The target is the RNA polymerase sigma-24 subunit, ECF subfamily, from Chlorobium.

Target sequence: MTAKKREPMDLLDEIYSLGFWMTGSLKKTNELVYRTYQKLDSSASEIRVIKTFRDVYYDLFSLDDVTCREKASCFPDENLLVLLRQQETDRKMSVLFSEICGLKHRAISMIIGKPLDTVRLMLSSGRKSIADGLLVILTWIEPSLII

Starting minibinder sequence: SNPFDLFKDKKAIEAFAEMIERVEEIEPDPSSPRYLEVGKKVAADVLRRRGLDISEVRRRLQEFIDYLRSQ

Co-folded model of the target and the binder:
Amino acid sequence: MTAKKREPMDLLDEIYSLGFWMTGSLKKTNELVYRTYQKLDSSASEIRVIKTFRDVYYDLFSLDDVTCREKASCFPDENLLVLLRQQETDRKMSVLFSEICGLKHRAISMIIGKPLDTVRLMLSSGRKSIADGLLVILTWIEPSLII
Amino acid sequence: SNPFDLFKDKKAIEAFAEMIERVEEIEPDPSSPRYLEVGKKVAADVLRRRGLDISEVRRRLQEFIDYLRSQ
């Protein structure tokens, strides 16, 4: 059973959504999507498309901290902050891979490179973190004035 | 309907992106006492201009938050 169910471009809306929820920026999303699909051919599996998205994300945005790294390059605590941000990134990605792309835990485990038990914990903590962030947007949108 | 259909909806995504960007331009410090007021003004303007039903967007967002917290 090796048949591909969807072609890479069939995931475009999912990859676009991933890009937005990872970056909060349409400009960054457009670049993510463009560069992701530049690295793929028509034979790529769904898992390969999503793994490529993650690789491009890290390639593009590992440098987002360059100016912060000038301040922090000499301190172990700042290197720990970089590591913690990478772990937070993968927690967020694991939730989005599951909820947007419908990936099962094994596929997420293969893409992120973490054991299944770790993935289960990442999903639990990541869902709470995403929900807390969404509450901010919810508070901006005033309660319904339904007539 | 599926709670995360909102986050696959391109119109909603683009609206949220504009809200986040404009709020950050006006008030980048989320601990500021003005932050919520700025957020409310920006969200109302963005949703109105883009033709999105505010009550429906709020309902769908609340459902998604509830779903995430129930997992």

All structures and effects described here are computed predictions, with no laboratory measurement behind them.

Round 1 changes F to A at position 4, in the binder's first helix, where the phenylalanine rests against target E99. The mutation is predicted to stabilize the complex and is carried forward. A4 only grazes E99, but binder F7 now reaches that residue, while binder I13 and I20 pick up target W21 and I137, respectively. Removing a bulky ring beside an acidic side chain may let the neighboring residues settle closer to the target.

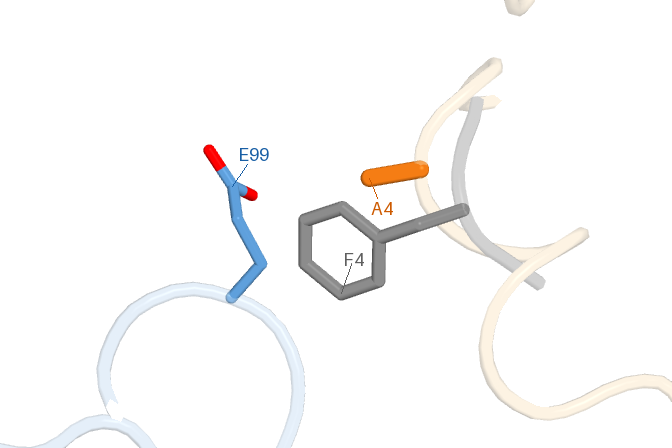
F to A at position 4 beside target E99, with the old side chain in gray, the new one in orange and the target in blue. Here and below, any dashes link polar atoms that lie close in one sampled model; the text goes by what most predictions agree on, which may be fewer bonds.

Round 2 substitutes I to A at position 54, a helix 4 residue in marginal contact with target I141 and E142. The predicted effect is neutral, and the best design so far keeps I54. Alanine skims the same residues, which suggests that the larger side chain contributes little here.

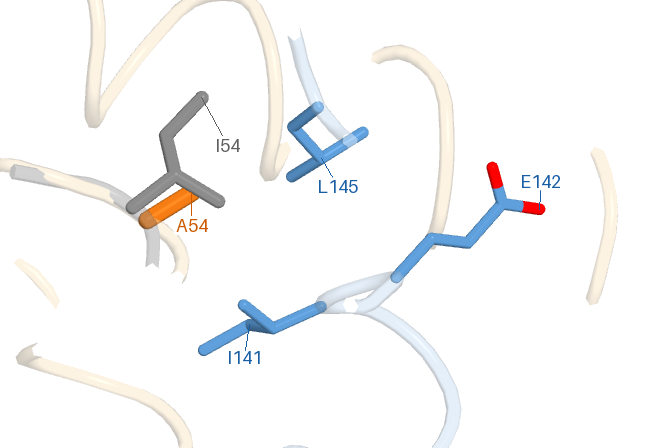
I to A at position 54, shown with target I141, E142 and L145.

Round 3 reverses a charge in helix 3 with R to E at position 48, where the arginine has no lasting contact with the target. There is essentially no predicted change, and the mutation is not kept. The glutamate finds no partner either, so this charge probably matters little to the interface.

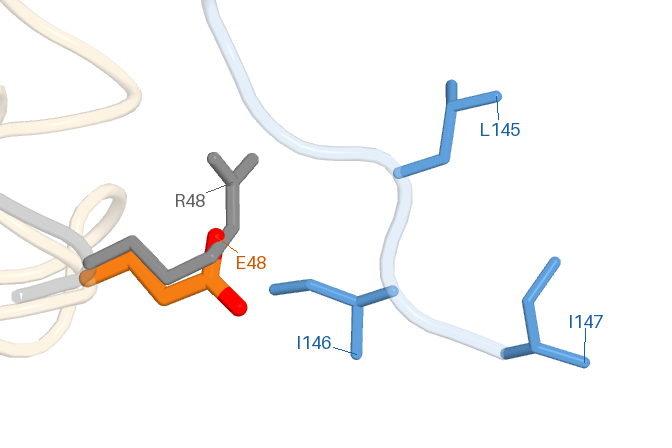
R to E at position 48, shown with target L145, I146 and I147.

Round 4 combines A to I at position 17 with L to F at position 68. In helix 2, A17 lies against target F20 and L26, and in helix 4, L68 meets target R127, I130 and A131. The result is a large predicted loss, and both mutations are dropped. I17 touches target G24 in place of its former partners, while F68 leaves A131 and extends to target V95 and E99. Binder K8 also loses its hydrogen bond to the backbone of target I100. The larger side chains may overfill snug sites, although their separate effects cannot be distinguished.

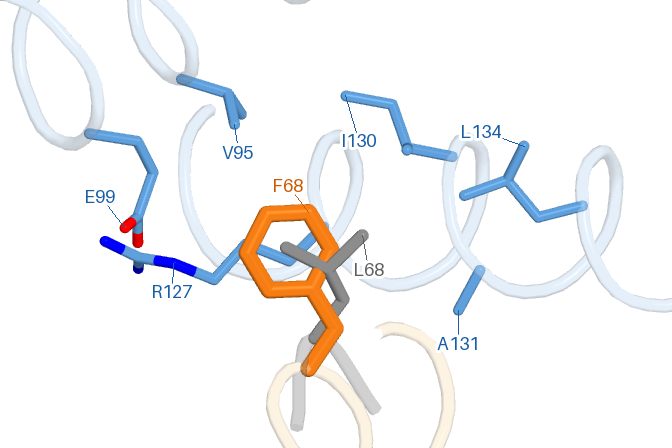
L to F at position 68 among target V95, E99, R127, I130, A131 and L134.

Round 5 introduces M to Y at position 19 in helix 2, replacing a methionine that contacts target W140 and I141. The predicted effect is negative, so M19 stays. Tyrosine retains only W140, and along the same helix binder K10, E14 and I20 lose target Y16, L26 and I137, respectively. A rigid ring probably fits less easily than flexible methionine and shifts the helix.

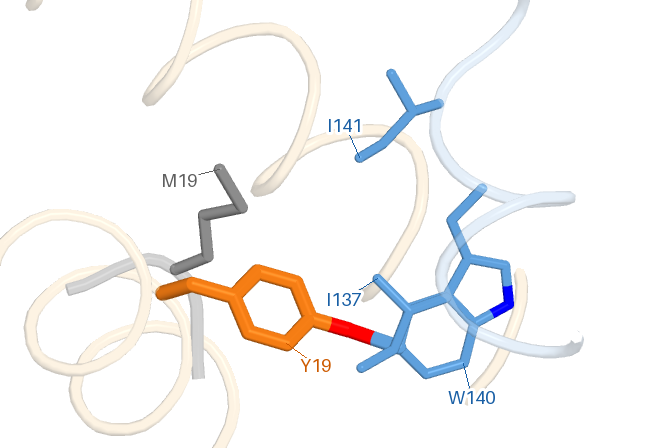
M to Y at position 19, shown with target I137, W140 and I141.

Round 6 pairs F to D at position 7 with G to F at position 39. F7, in helix 1, nestles among target W21, L96, E99 and I100, and its backbone hydrogen-bonds to target S17 and W21. G39, in helix 3, only brushes target W140. The pair is predicted to destabilize the complex strongly and is discarded. D7 holds no persistent contact and binder K8 loses target I100, although F39 reaches target I137, W140 and I141. Placing a charge in a largely hydrophobic pocket is a plausible cause, but the added bulk at position 39 may also contribute.

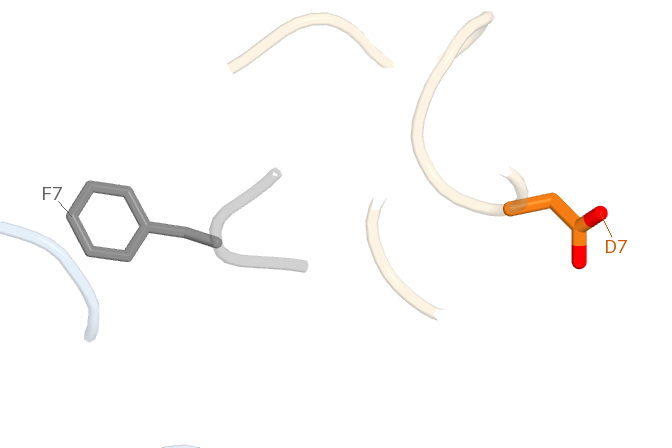
F to D at position 7, with the old binder laid onto the new pose and no target residue near enough to be drawn.

Round 7 changes K to L at position 40 in helix 3, where the lysine lies along target W140 and forms a salt bridge with target E142. This brings a predicted gain, and L40 joins A4 in the best design so far. Leucine gives up the salt bridge and keeps the contact with W140. A nonpolar side chain may suit the indole ring well enough to outweigh the lost charge pair, since salt bridges exposed to water are often worth little.

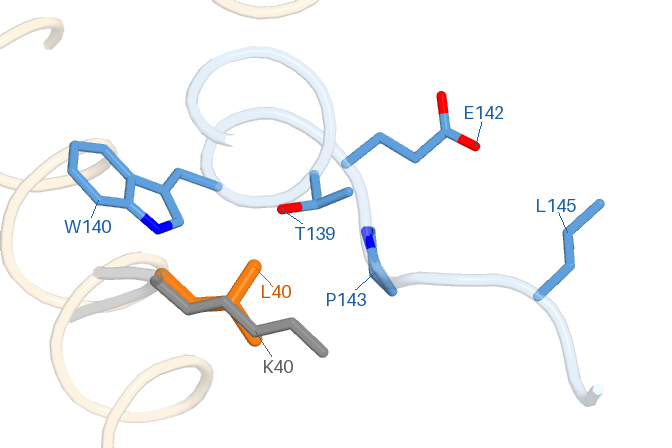
K to L at position 40, shown with target T139, W140, E142, P143 and L145.

Round 8 makes two mutations in helix 2, I to F at position 13 and A to M at position 17. I13 contacts target S17, F20 and W21, and A17 contacts target F20 and L26. The predicted effect is strongly negative, and neither is retained. F13 loses S17, M17 has no stable partner, and the hydrogen bonds from binder F7 to target S17 and from binder E14 to target Y16 disappear. As in round 4, this face of the helix seems to have little spare room, though position 17 is not changed alone in either case.

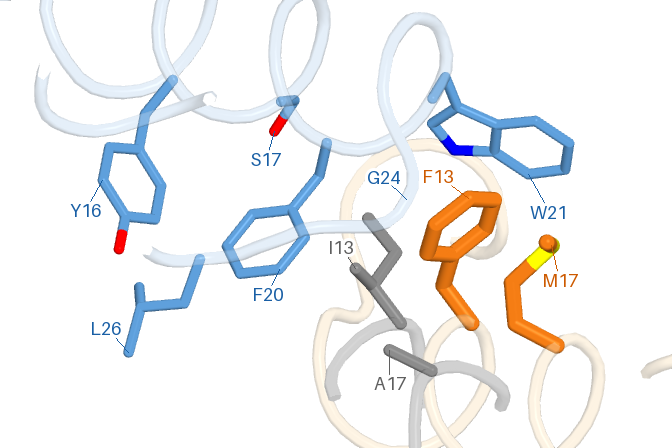
I to F at position 13 and A to M at position 17, facing target Y16, S17, F20, W21, G24 and L26.

Round 9 shortens the binder's C-terminal side chain, which rests on target R127, with Q to N at position 71. Predicted stability is about the same, and Q71 remains. Asparagine scarcely reaches R127, while binder I20 gains target G24. The terminal contact appears to carry little weight.

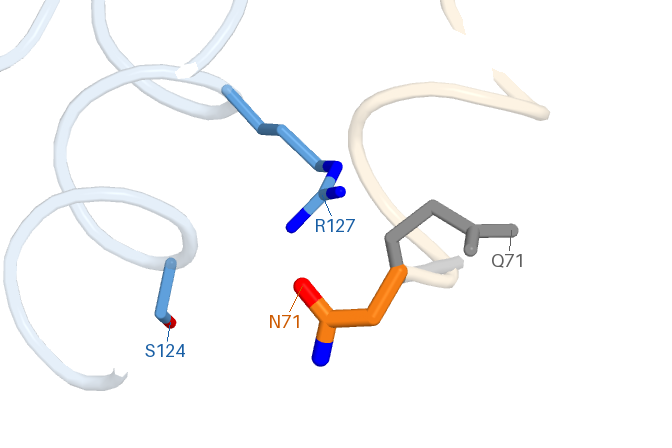
Q to N at position 71, near target S124 and R127.

Round 10 tests L to W at position 47, a helix 3 site that leans on target I141. A predicted loss follows, and the leucine is kept. Tryptophan still contacts I141, and some packing is gained elsewhere, but binder F7 loses target E99 and binder K8 loses a salt bridge to the target's E14. These distant changes suggest that the large ring alters how the whole binder sits.

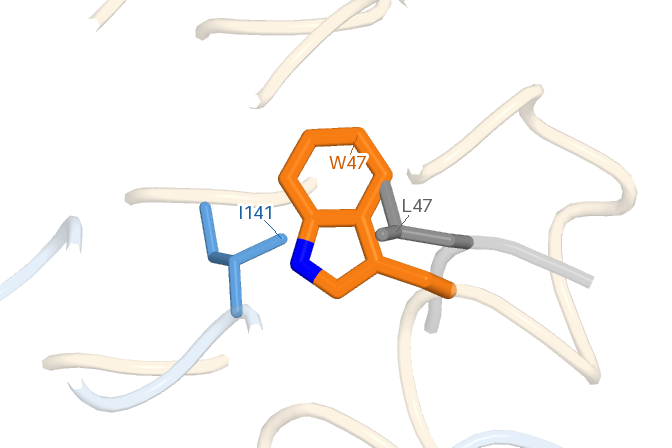
L to W at position 47, beside target I141.

Round 11 mutates Y to Q at position 67 in helix 4, where the tyrosine both lies against target E99 and hydrogen-bonds to it. The mutation is predicted to destabilize the complex markedly and is set aside. Glutamine makes only slight contact with E99, and binder F64 loses target W21. Although glutamine can also donate a hydrogen bond, it probably lacks the reach and rigidity with which tyrosine presents its hydroxyl to the glutamate.

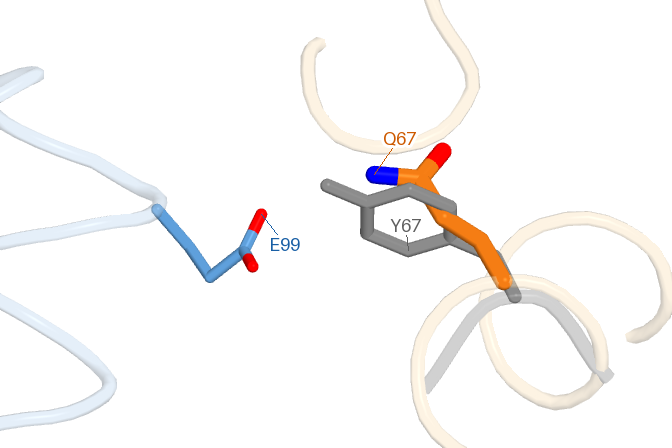
Y to Q at position 67, beside target E99.

Round 12 applies M to I at position 19, where the methionine in the best design so far contacts target W140. Neither a clear gain nor a clear loss is predicted, so methionine stays. Isoleucine preserves the W140 contact, with scattered contacts gained and lost elsewhere. Together with round 5, this suggests that the site accepts a medium-sized nonpolar residue more readily than tyrosine.

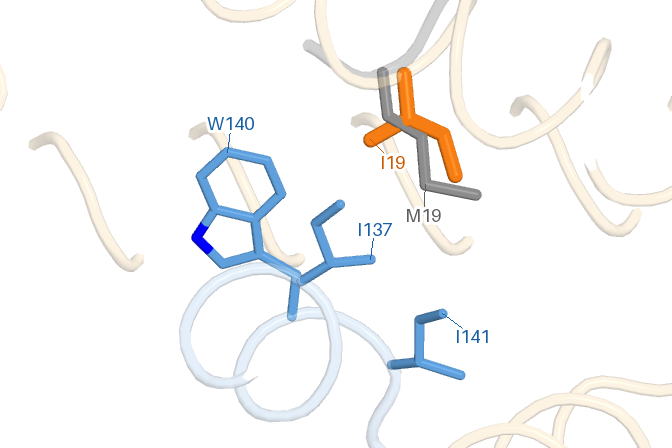
M to I at position 19, shown with target I137, W140 and I141.

Round 13 changes G to E at position 39, where the glycine only just meets target W140. The predicted effect is negative, and G39 is retained. Glutamate contacts W140 and forms a hydrogen bond with it, but binder Y35 loses W140, and binder L36 and I20 lose target T139 and I137, respectively. The added side chain appears to disturb more packing than its hydrogen bond repays.

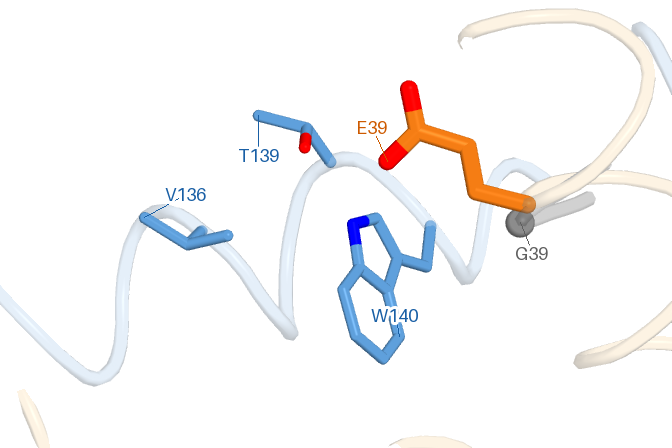
G to E at position 39, shown with target V136, T139 and W140.

Round 14 introduces K to G at position 10 in helix 2, removing a side chain that lies against target Y16. This is predicted to destabilize the complex and is not carried forward. Glycine makes no lasting contact, and the hydrogen bond from binder E14 to Y16 also goes. The cost may come from these lost contacts or from glycine's tendency to loosen a helix.

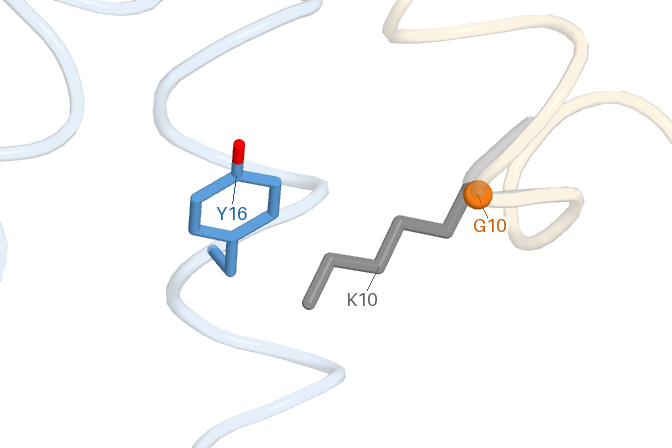
K to G at position 10, beside target Y16.

Round 15 combines L to Y at position 40 with L to Q at position 61. L40 contacts target W140, while L61, in helix 4, covers target L134, I137 and L138. The outcome is a predicted loss, so both leucines stay. Y40 moves from W140 to target P143, Q61 keeps only L138, and binder L47 loses target I141. A polar amide probably suits this hydrophobic patch poorly, but both mutations give up nonpolar contacts and either could be responsible.

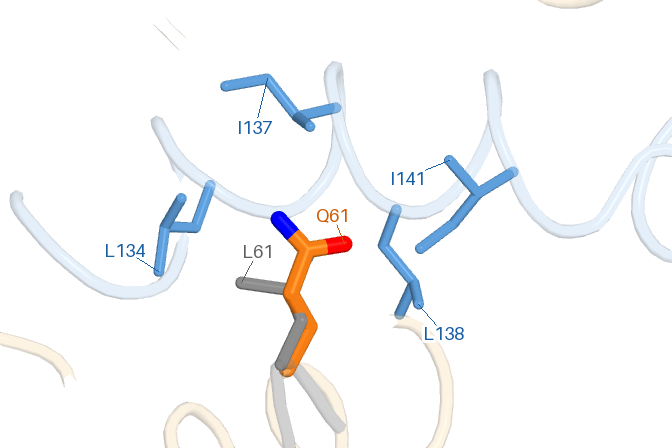
L to Q at position 61, facing target L134, I137, L138 and I141.

Round 16 substitutes I to M at position 54, where the isoleucine skims target I141. The predicted effect is negligible, and the best design so far is unchanged. Methionine engages I141 just as lightly, consistent with the tolerance seen at this position in round 2.

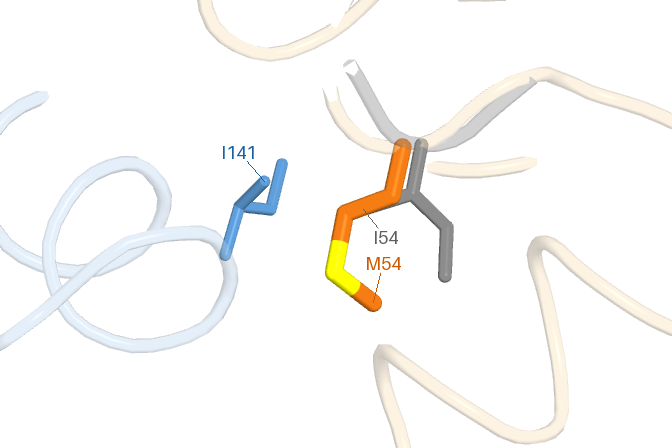
I to M at position 54, beside target I141.

Round 17 pairs I to A at position 54 with F to L at position 64, both in helix 4. I54 grazes target I141, and F64 contacts target W21 and L134. Together they are predicted to stabilize the complex, and both are kept. A54 now meets target P143, while L64 retains L134 and releases W21. Binder F16 gains W21, and binder A4 and F7 gain target E99 and I130, respectively, although binder K8 and E14 lose polar contacts. The smaller residues may let the helices seat more closely. Because A54 alone is neutral in round 2, albeit in an earlier background, the gain probably comes from L64 or from the combination.

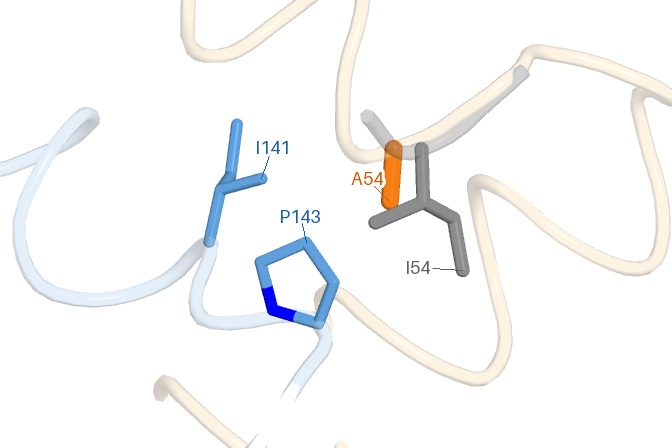
I to A at position 54, shown with target I141 and P143.

The best design overall is that of round 17, which carries F to A at position 4, K to L at position 40, I to A at position 54 and F to L at position 64. It shows a large predicted gain over the starting design, and its interface is modelled with confidence.

Final minibinder sequence: SNPADLFKDKKAIEAFAEMIERVEEIEPDPSSPRYLEVGLKVAADVLRRRGLDASEVRRRLQELIDYLRSQ

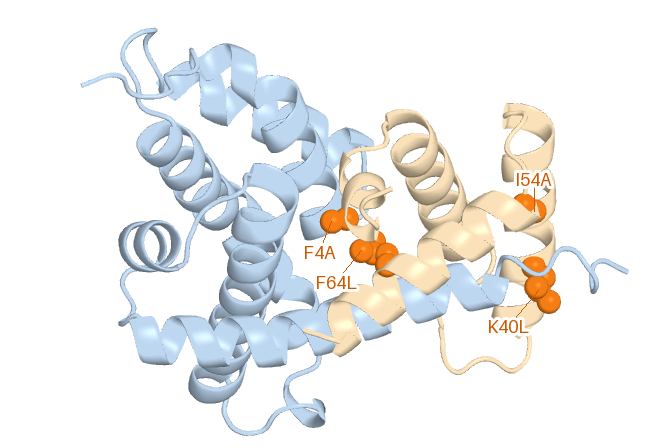
The whole final complex, with the target in pale blue, the binder in pale orange and the side chains that differ from the start as orange spheres.

For this target, the predictions favor a mainly hydrophobic interface with closely matched side-chain sizes. On one side, the binder's aromatic F7 sits among target W21, L96, I100 and I130, while binder I13, F16, A17 and I20 cover the area around target F20 and W21. In helix 4, the aliphatic L61, L64, I65 and L68 follow the target helix from R127 to L138. Around target W140 and I141, medium-sized nonpolar binder residues are preferred: methionine or isoleucine at position 19, and leucine at positions 40 and 47. The best-supported polar contact is that of binder Y67 with target E99. The predictions also favor alanine over phenylalanine at binder position 4, lysine over glycine at position 10 and glycine over glutamate at position 39, whereas positions 48, 54 and 71 tolerate the single mutations tried.

The predictions argue against tyrosine at binder position 19, tryptophan at position 47 and glutamine at position 67. On the less certain evidence of paired mutations, they also disfavor extra bulk at positions 13, 17, 39, 40 and 68, and a charged or polar side chain at positions 7 and 61.